# Designing a minibinder against a bacterial HEPN domain-containing protein

Target sequence: MTLASDLLAQAQHLAGREPRRPRQASLRRAVSTAYYALFHLLIREGSQRLVRAPAMQKIIARVFTHTEMSKASRSFSGGTLPQKFVGIIGSQPLPLALRNVANAFVELQQARHEADYNVAKSFSRAEVQSLIDQAEQAFQDWQSVRKTTAGRLYLACLLLWERLDKIK

Starting binder sequence: DPDELTDEEEREFRRFRRRFARLASRLFRAGLDPADFIAKLDRAFDVLADDPDDDDDDDEDFAWLLA

The two are predicted to dock like this:
Amino acid sequence: MTLASDLLAQAQHLAGREPRRPRQASLRRAVSTAYYALFHLLIREGSQRLVRAPAMQKIIARVFTHTEMSKASRSFSGGTLPQKFVGIIGSQPLPLALRNVANAFVELQQARHEADYNVAKSFSRAEVQSLIDQAEQAFQDWQSVRKTTAGRLYLACLLLWERLDKIK
Amino acid sequence: DPDELTDEEEREFRRFRRRFARLASRLFRAGLDPADFIAKLDRAFDVLADDPDDDDDDDEDFAWLLA
């Protein structure tokens, strides 16, 4: 069992911890945990699938940032890639499964920020479960695209978005 | 901080990132079709990760990759 899948299971546990009256602490932690499940899935995939050299794999695993991953995911979720990437992927839309993964990252990151910092927001169990379901779907969708051209490009962009975006 | 990069690791990543950006720029300008671009990009990741200290030849030409 990977850390990512363990965190996803923990998010489910937290969302259901209080059968009748869910506490905000449990619900908010479930949201944050679901985000980190997807975050760690993508970091592990990026560090393992972009390079073969073990020393560089270890370094890469520690250099992903929330901000770079968010910027890349926003671009991939909307299908609004920079023009240089459109030529590489072709004029076809990105695979729906990949867009779903990227969108899940963006939405979970926003929800995590709300859960960690917006004390005025009250999360419902239904809202939290919907976010966890989205994370679970993203895990499944990623499996279908992880070996594709678009999936490999997404991982590269998660790591190096600012450098790749700057290329003229 | 146990997860913090050492100075050497940071230098290795900065060099890798710089060389990769230069290589990607060449690949974008080469007008490759999508499958060929991704194959050469994957090759670039492997080559650049395996030789982090080679600053001169790969940064200037990359002709071996585009052949």

Every structure and outcome here is a computed prediction, and none rests on a binding measurement.

## Trial 1: Glu8 to Arg, Ser25 to Ala, Pro34 to Gly

What do these mutations in the binder's two helices do? The design ranks level with the start, which remains the running best. Ala25 gains packing on target Ile167, Gly34 loosens proline's hold on target Ile88, and position 8 has no steady contact either way.

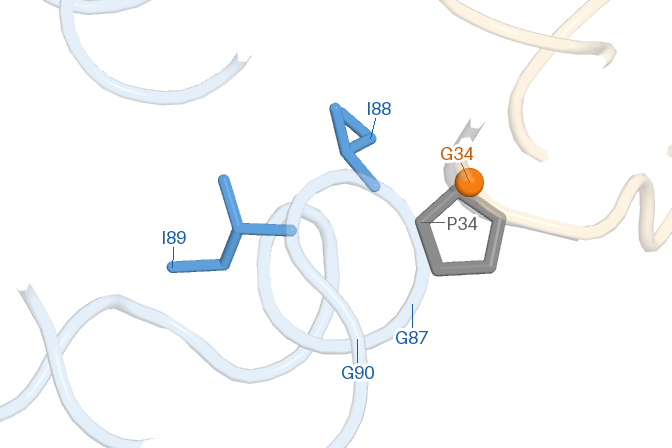
Pro34 to Gly near target Ile88 and Ile89, with the old side chain gray, the new one orange and target residues blue. Each close-up shows one of several predicted models, with close polar atoms joined by dashes; a bond that most other predictions lack is treated as absent in the text.

## Trial 2: Phe20 to Ala, Phe28 to Tyr, Ala49 to Gly

What if two side chains shrink and a ring gains a hydroxyl? The variant is a far poorer predicted binder, with no reliable placement, and is dropped. Phe20 had covered target Leu160 and Leu164, Phe28 the patch around target Ile88, and Ala49 target Val51 and Met56. Lost hydrophobic packing is a plausible cause.

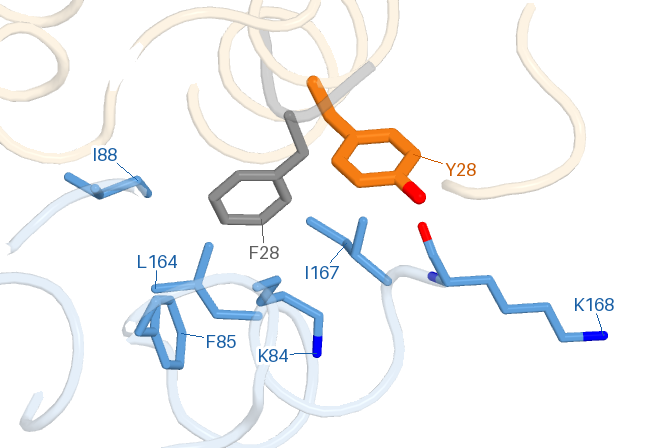
Phe28 to Tyr, overlaid on the earlier pose, near target Phe85, Ile88 and Ile167.

## Trial 3: Glu12 to Gln, Phe13 to Trp, Asp42 to Glu

How do three conservative mutations fare? Together they outperform the start in silico and become the running best. In helix 1, Trp13 keeps target Ile59 and Val63 and also reaches Leu159 and Leu160, so its larger ring may be the source of the gain. Gln12 still rests on target Ile59, and Glu42 preserves helix 2's salt bridge to target Arg152.

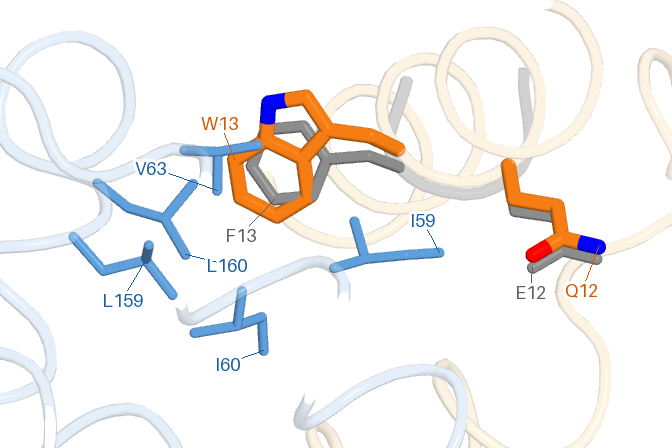
Phe13 to Trp and Glu12 to Gln beside target Ile59, Val63, Leu159 and Leu160.

## Trial 4: Phe37 to Trp, Arg43 to Phe

What about more aromatic bulk in helix 2? This design scores below the running best and is set aside. Trp37 lies on target Ile88 as phenylalanine did, and position 43 stays out of steady contact, so the contacts leave the drop unexplained.

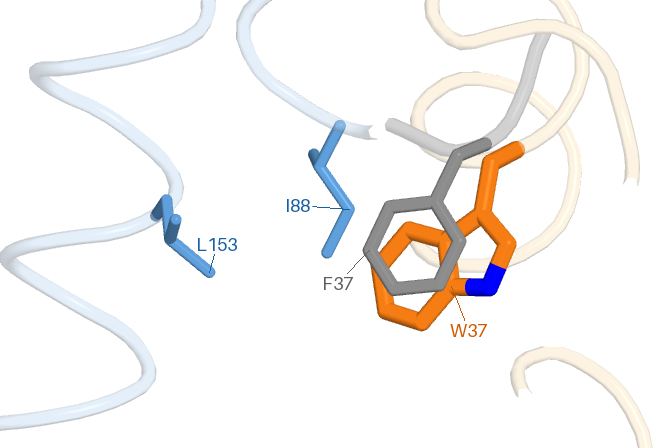
Phe37 to Trp near target Ile88 and Leu153.

## Trial 5: Glu9 to Ala, Phe45 to Ile

What follows from a smaller side chain in each helix? The variant ranks far lower, has no dependable pose and is discarded. Glu9 had formed a salt bridge with target Arg62, while Phe45 lay across target Leu50, Val51, Ala156 and Leu160. Either mutation could be responsible.

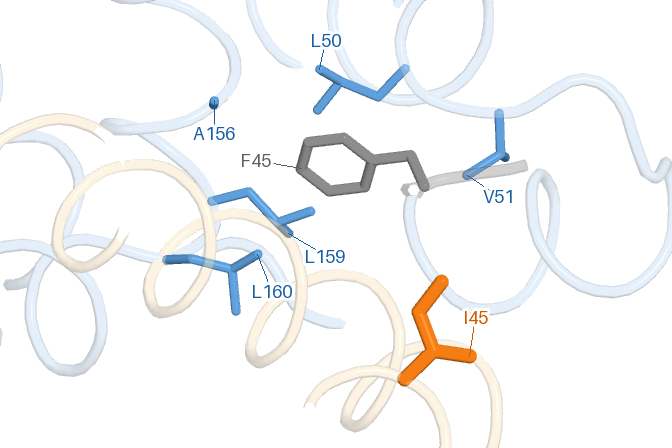
Phe45 to Ile, overlaid on the earlier pose, near target Leu50, Val51 and Leu160.

## Trial 6: Asp1 to Gly, Phe45 to Leu

And with leucine at 45 and glycine at the N-terminus? The design is a better predicted binder and becomes the running best. The contacts do not say why: Leu45 retains only target Leu50, Trp13 loses target Leu160, and position 1 has no steady partner before or after.

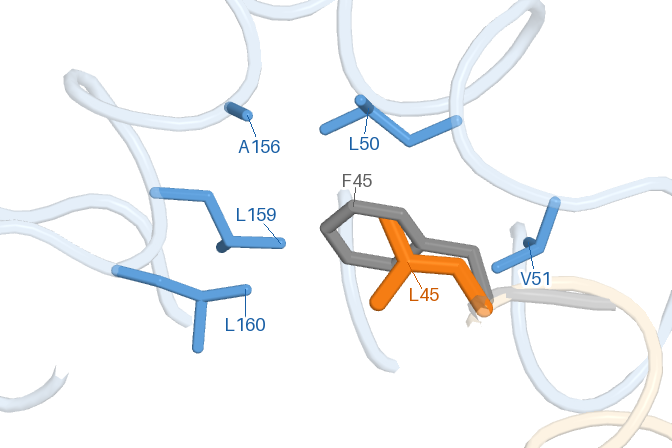
Phe45 to Leu near target Leu50, Val51, Ala156 and Leu160.

## Trial 7: Trp13 to Phe, Ile38 to Ala, Glu42 to Asp

What happens when three interface residues shrink? The design is expected to be a weaker binder and is not kept. Ile38 had packed on target Thr149, Arg152 and Leu153, whereas alanine only grazes Thr149. Phe13 and Asp42 keep their main partners, but the binder shifts, perhaps for lack of support at 38.

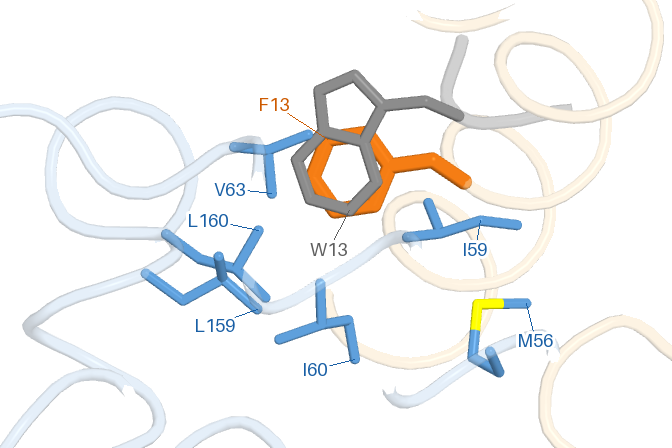
Trp13 to Phe near target Ile59, Val63 and Leu159.

## Trial 8: Ala35 to Glu, Ile38 to Val

How does helix 2 take an added acid and a shorter branched residue? The pair ranks higher and is carried forward as the running best. Where alanine only brushed the target, Glu35 hydrogen-bonds to Thr149 and forms a salt bridge with Arg152, which probably explains the gain. Val38 keeps isoleucine's partners.

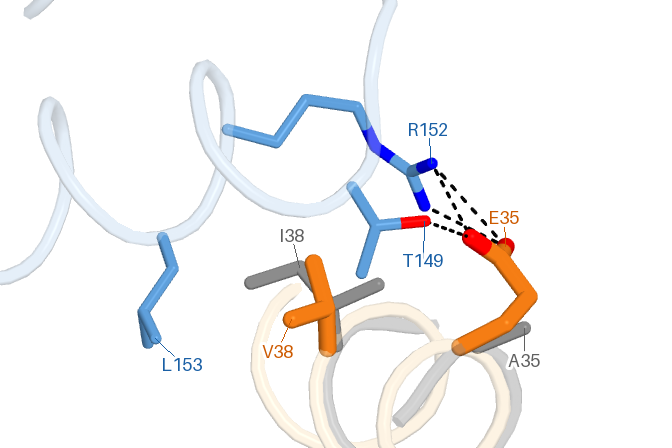
Ile38 to Val and Ala35 to Glu beside target Thr149, Arg152 and Leu153.

## Trial 9: Pro34 to Gly, Leu45 to Phe, Asp51 to Asn

What if the ring returns at 45, alongside two other mutations? The ranking hardly moves, and the running best stays. Phe45 recovers target Val51, Ala156 and Leu160. Gly34 trades packing on target Ile89 and Gln92 for a backbone hydrogen bond with Ile88, while loop position 51 remains without a partner.

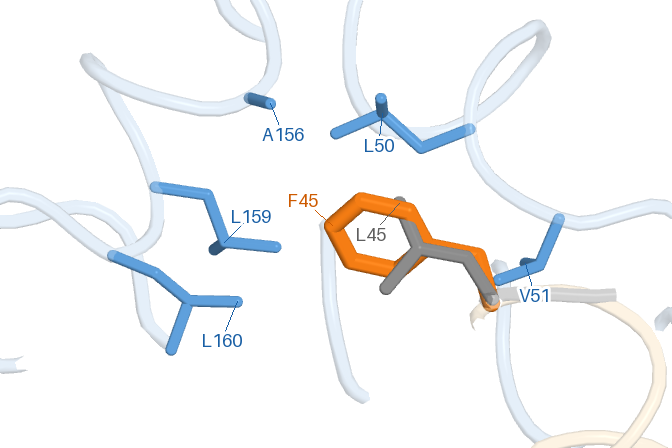
Leu45 to Phe near target Leu50, Val51, Ala156 and Leu160.

## Trial 10: Glu9 to Ala, Leu45 to Phe

And if that ring comes with alanine at 9? The variant underperforms in silico and is dropped. Ala9 still touches target Ile59 but cannot pair with Arg62. Since Phe45 makes the same contacts as in trial 9, the missing salt bridge is the likelier cause.

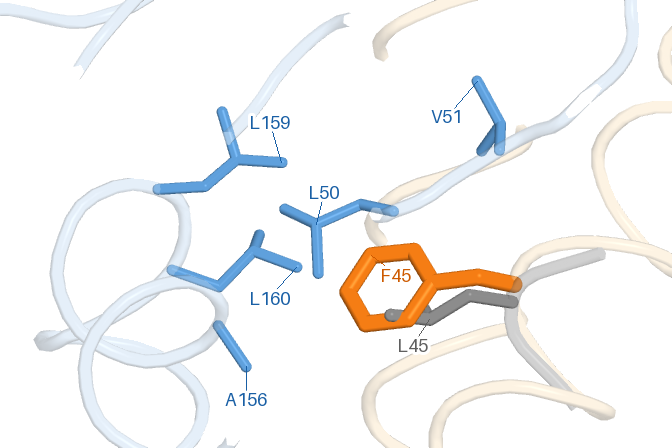
Leu45 to Phe beside target Leu50, Val51 and Leu160.

## Trial 11: Glu4 to Asp, Pro34 to Gly

What does a shorter acid in the opening loop do alongside Gly34? The design scores on a par with the running best, which stands. Either acid merely grazes target Arg62. Gly34 again bonds to the backbone of target Ile88, perhaps offsetting proline's lost packing.

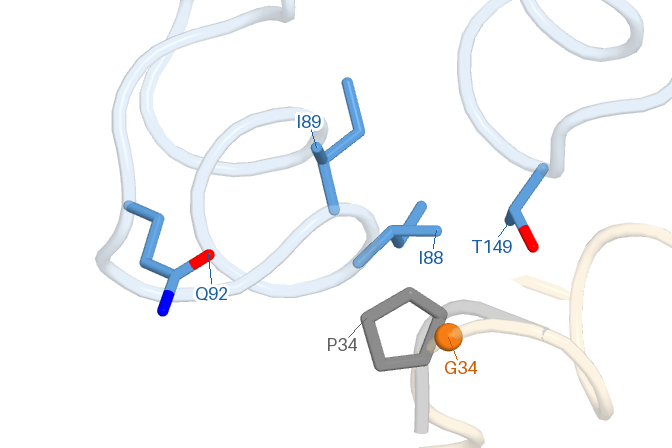
Pro34 to Gly near target Ile88, Ile89 and Gln92.

## Trial 12: Phe28 to Tyr, Glu42 to Phe, Asp46 to Gln

What comes of removing two helix 2 acids while adding a hydroxyl at 28? Predicted binding is about unchanged, and the running best is retained. Salt bridges from 42 to target Arg152 and from 46 to target Arg52 vanish, but the new residues still pack on those arginines, and Glu35 keeps its bridge. Tyr28 stays on target Ile88 and Ile167, which points suspicion in trial 2 toward Ala20 or Gly49.

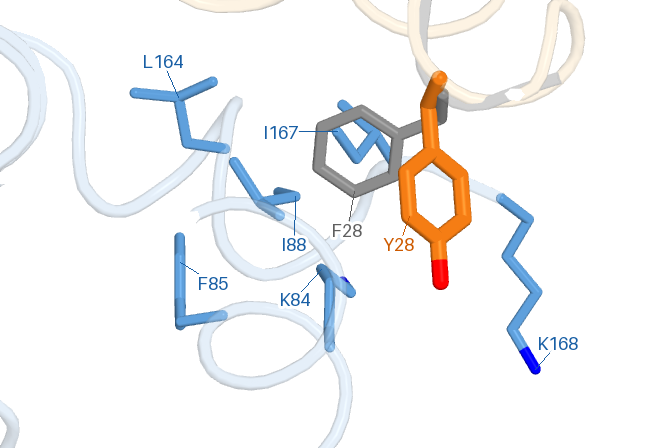
Phe28 to Tyr near target Lys84, Ile88, Ile167 and Lys168.

## Trial 13: Gln12 to Met, Glu42 to Lys

How does a charge reversal at 42 fare with methionine at 12? The design ranks lower and is not adopted. Met12 adds packing on target Met56, but Lys42 leaves target Arg152, and Glu35 loses its bridge there too. Repulsion between lysine and arginine is a reasonable inference.

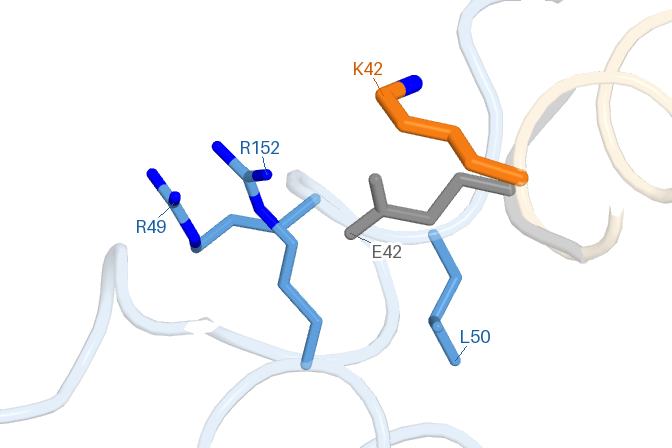
Glu42 to Lys near target Arg49, Leu50 and Arg152.

## Trial 14: Phe16 to Trp, Pro34 to Ala, Glu35 to Ala

What about a larger ring in helix 1 and two alanines in helix 2? The variant scores far below the running best and is discarded. Trp16 extends beyond target Val51 and Met56 to Ile60, Leu159 and Leu160. Ala34, however, only skims the target, and Ala35 forfeits the bonds to target Thr149 and Arg152. Those losses may dominate, though crowding by Trp16 is also possible.

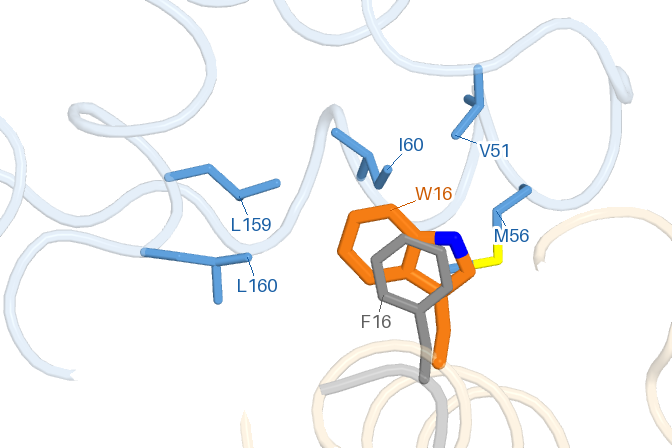
Phe16 to Trp among target Val51, Met56, Ile60, Leu159 and Leu160.

## Trial 15: Ala21 to Gly, Pro34 to Gly

What does a glycine in each helix do? The ranking is essentially the same, so nothing is carried forward. Position 21 only brushes target Arg163 and Ile167 with either residue, and Gly34 repeats its backbone bond to target Ile88.

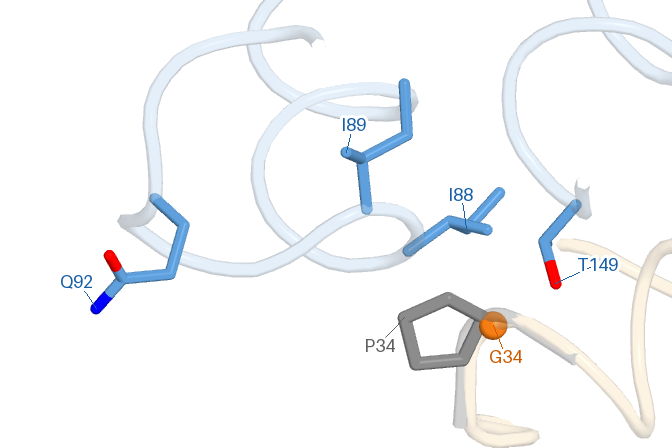
Pro34 to Gly beside target Ile88, Ile89 and Gln92.

## Trial 16: Pro34 to Gly, Asp46 to Thr

And if Gly34 comes with threonine further along helix 2? This design ranks alongside the running best without replacing it. Gly34 behaves as before, while Thr46 gives up aspartate's hydrogen bond, salt bridge and packing with target Arg52. As in trial 12, that pairing appears dispensable.

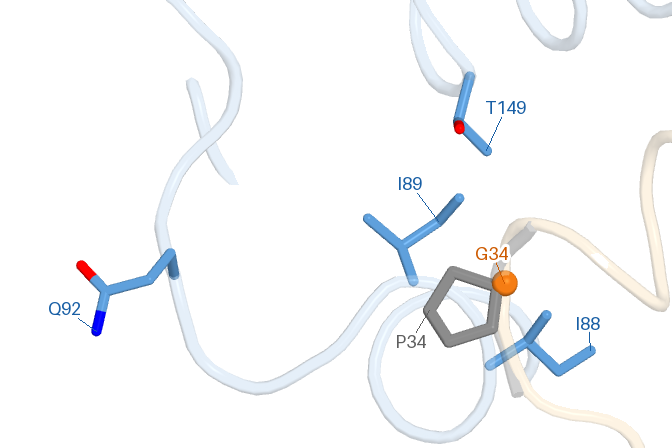
Pro34 to Gly with target Ile88, Ile89, Gln92 and Thr149.

## Trial 17: Lys40 to Arg, Phe62 to Tyr

How do conservative mutations in helix 2 and the tail fare? They score much like the running best, which stays. Neither position steadily touches the target, before or after.

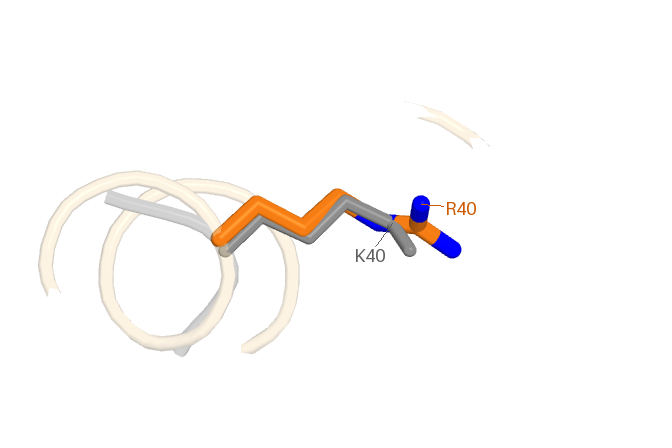
Lys40 to Arg, with no target residue close enough to be drawn.

## Trial 18: Arg17 to Met, Asp33 to Lys, Glu42 to Val

What happens when three charged residues are replaced? The result is a poorer predicted binder and is dropped. Met17 replaces a like-charge approach to target Arg163 with packing on it and Leu160, while loop residue Lys33 loses a faint contact with target Ile89. Val42 still touches target Arg152, but neither it nor Glu35 forms a salt bridge there, which may outweigh any relief at 17.

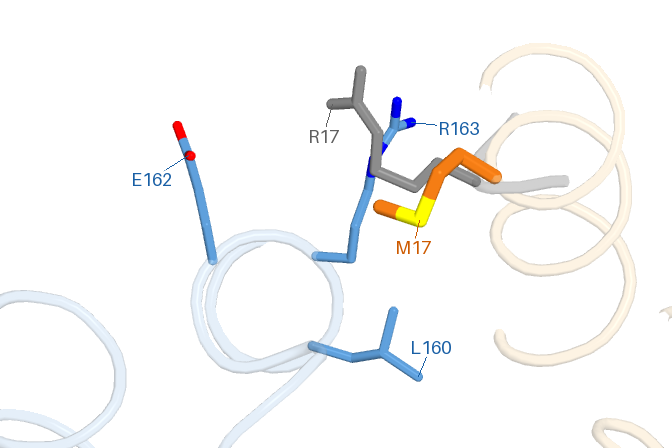
Arg17 to Met near target Leu160, Glu162 and Arg163.

## Trial 19: Ala39 to Leu, Leu45 to Val

What if helix 2 grows at 39 and shrinks at 45? The variant ranks far lower and is not kept. Leu39, like alanine, only grazes target Arg152. Val45 touches target Leu50 and Val51, but the binder's Phe16, Phe20 and Phe37 each lose some packing. Valine and the isoleucine of trial 5 both branch near the backbone, which may suit this helical site poorly, though neither is tested alone.

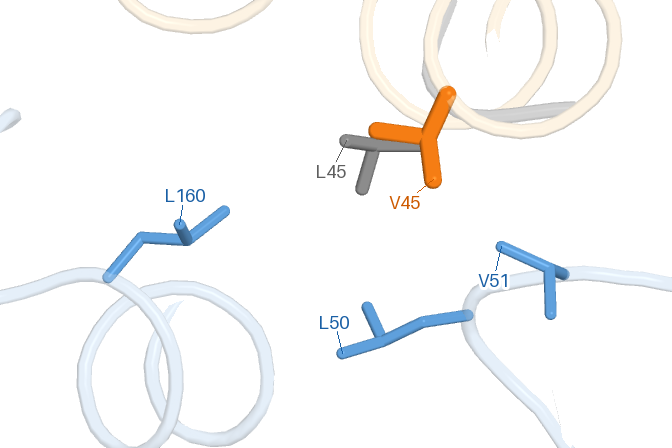
Leu45 to Val near target Leu50, Val51 and Leu160.

## The final design and what the target wants

The overall best comes from trial 8 and combines the mutations of trials 3, 6 and 8. It ranks far above the start, with a confidently predicted interface.

Final binder sequence: GPDELTDEEERQWRRFRRRFARLASRLFRAGLDPEDFVAKLERALDVLADDPDDDDDDDEDFAWLLA

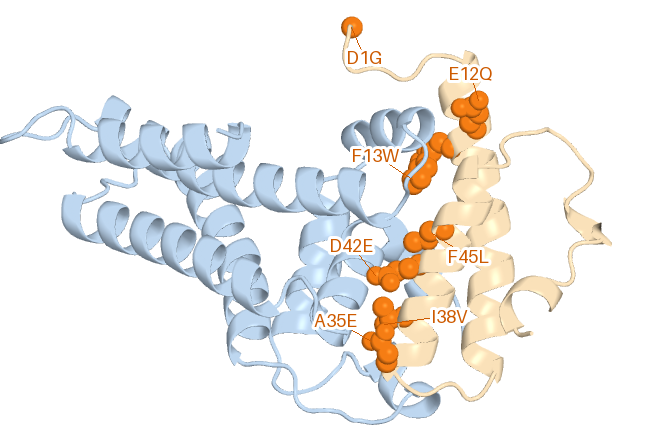
The final complex, with the target pale blue, the binder pale orange and side chains that differ from the start as orange spheres.

Because the mutations come in groups, preferences at single positions are inferences. Along helix 1, the predictions favor aromatic side chains on the target's hydrophobic surface: Trp13 on Ile59, Val63 and Leu159, Phe16 on Val51 and Met56, Phe20 on Leu160 and Leu164, and phenylalanine or tyrosine at 28 on Ile88 and Ile167. In helix 2, they favor proline or glycine at 34, Phe37, valine or isoleucine at 38 against target Leu153, leucine or phenylalanine at 45 against target Leu50, and Ala49 against target Val51 and Met56.

They also favor acids facing two target arginines: Glu9 for Arg62, and Glu35, supported by Glu42, for Arg152. The binder's Asp46 seems replaceable.

The predictions weigh against removing Glu9, leaving target Arg152 without an acidic partner, placing lysine at 42, cutting 20 or 38 back to alanine, and using valine or isoleucine at 45. Extra bulk at 16 or 37 shows no benefit, and added contacts alone do not ensure a better predicted binder.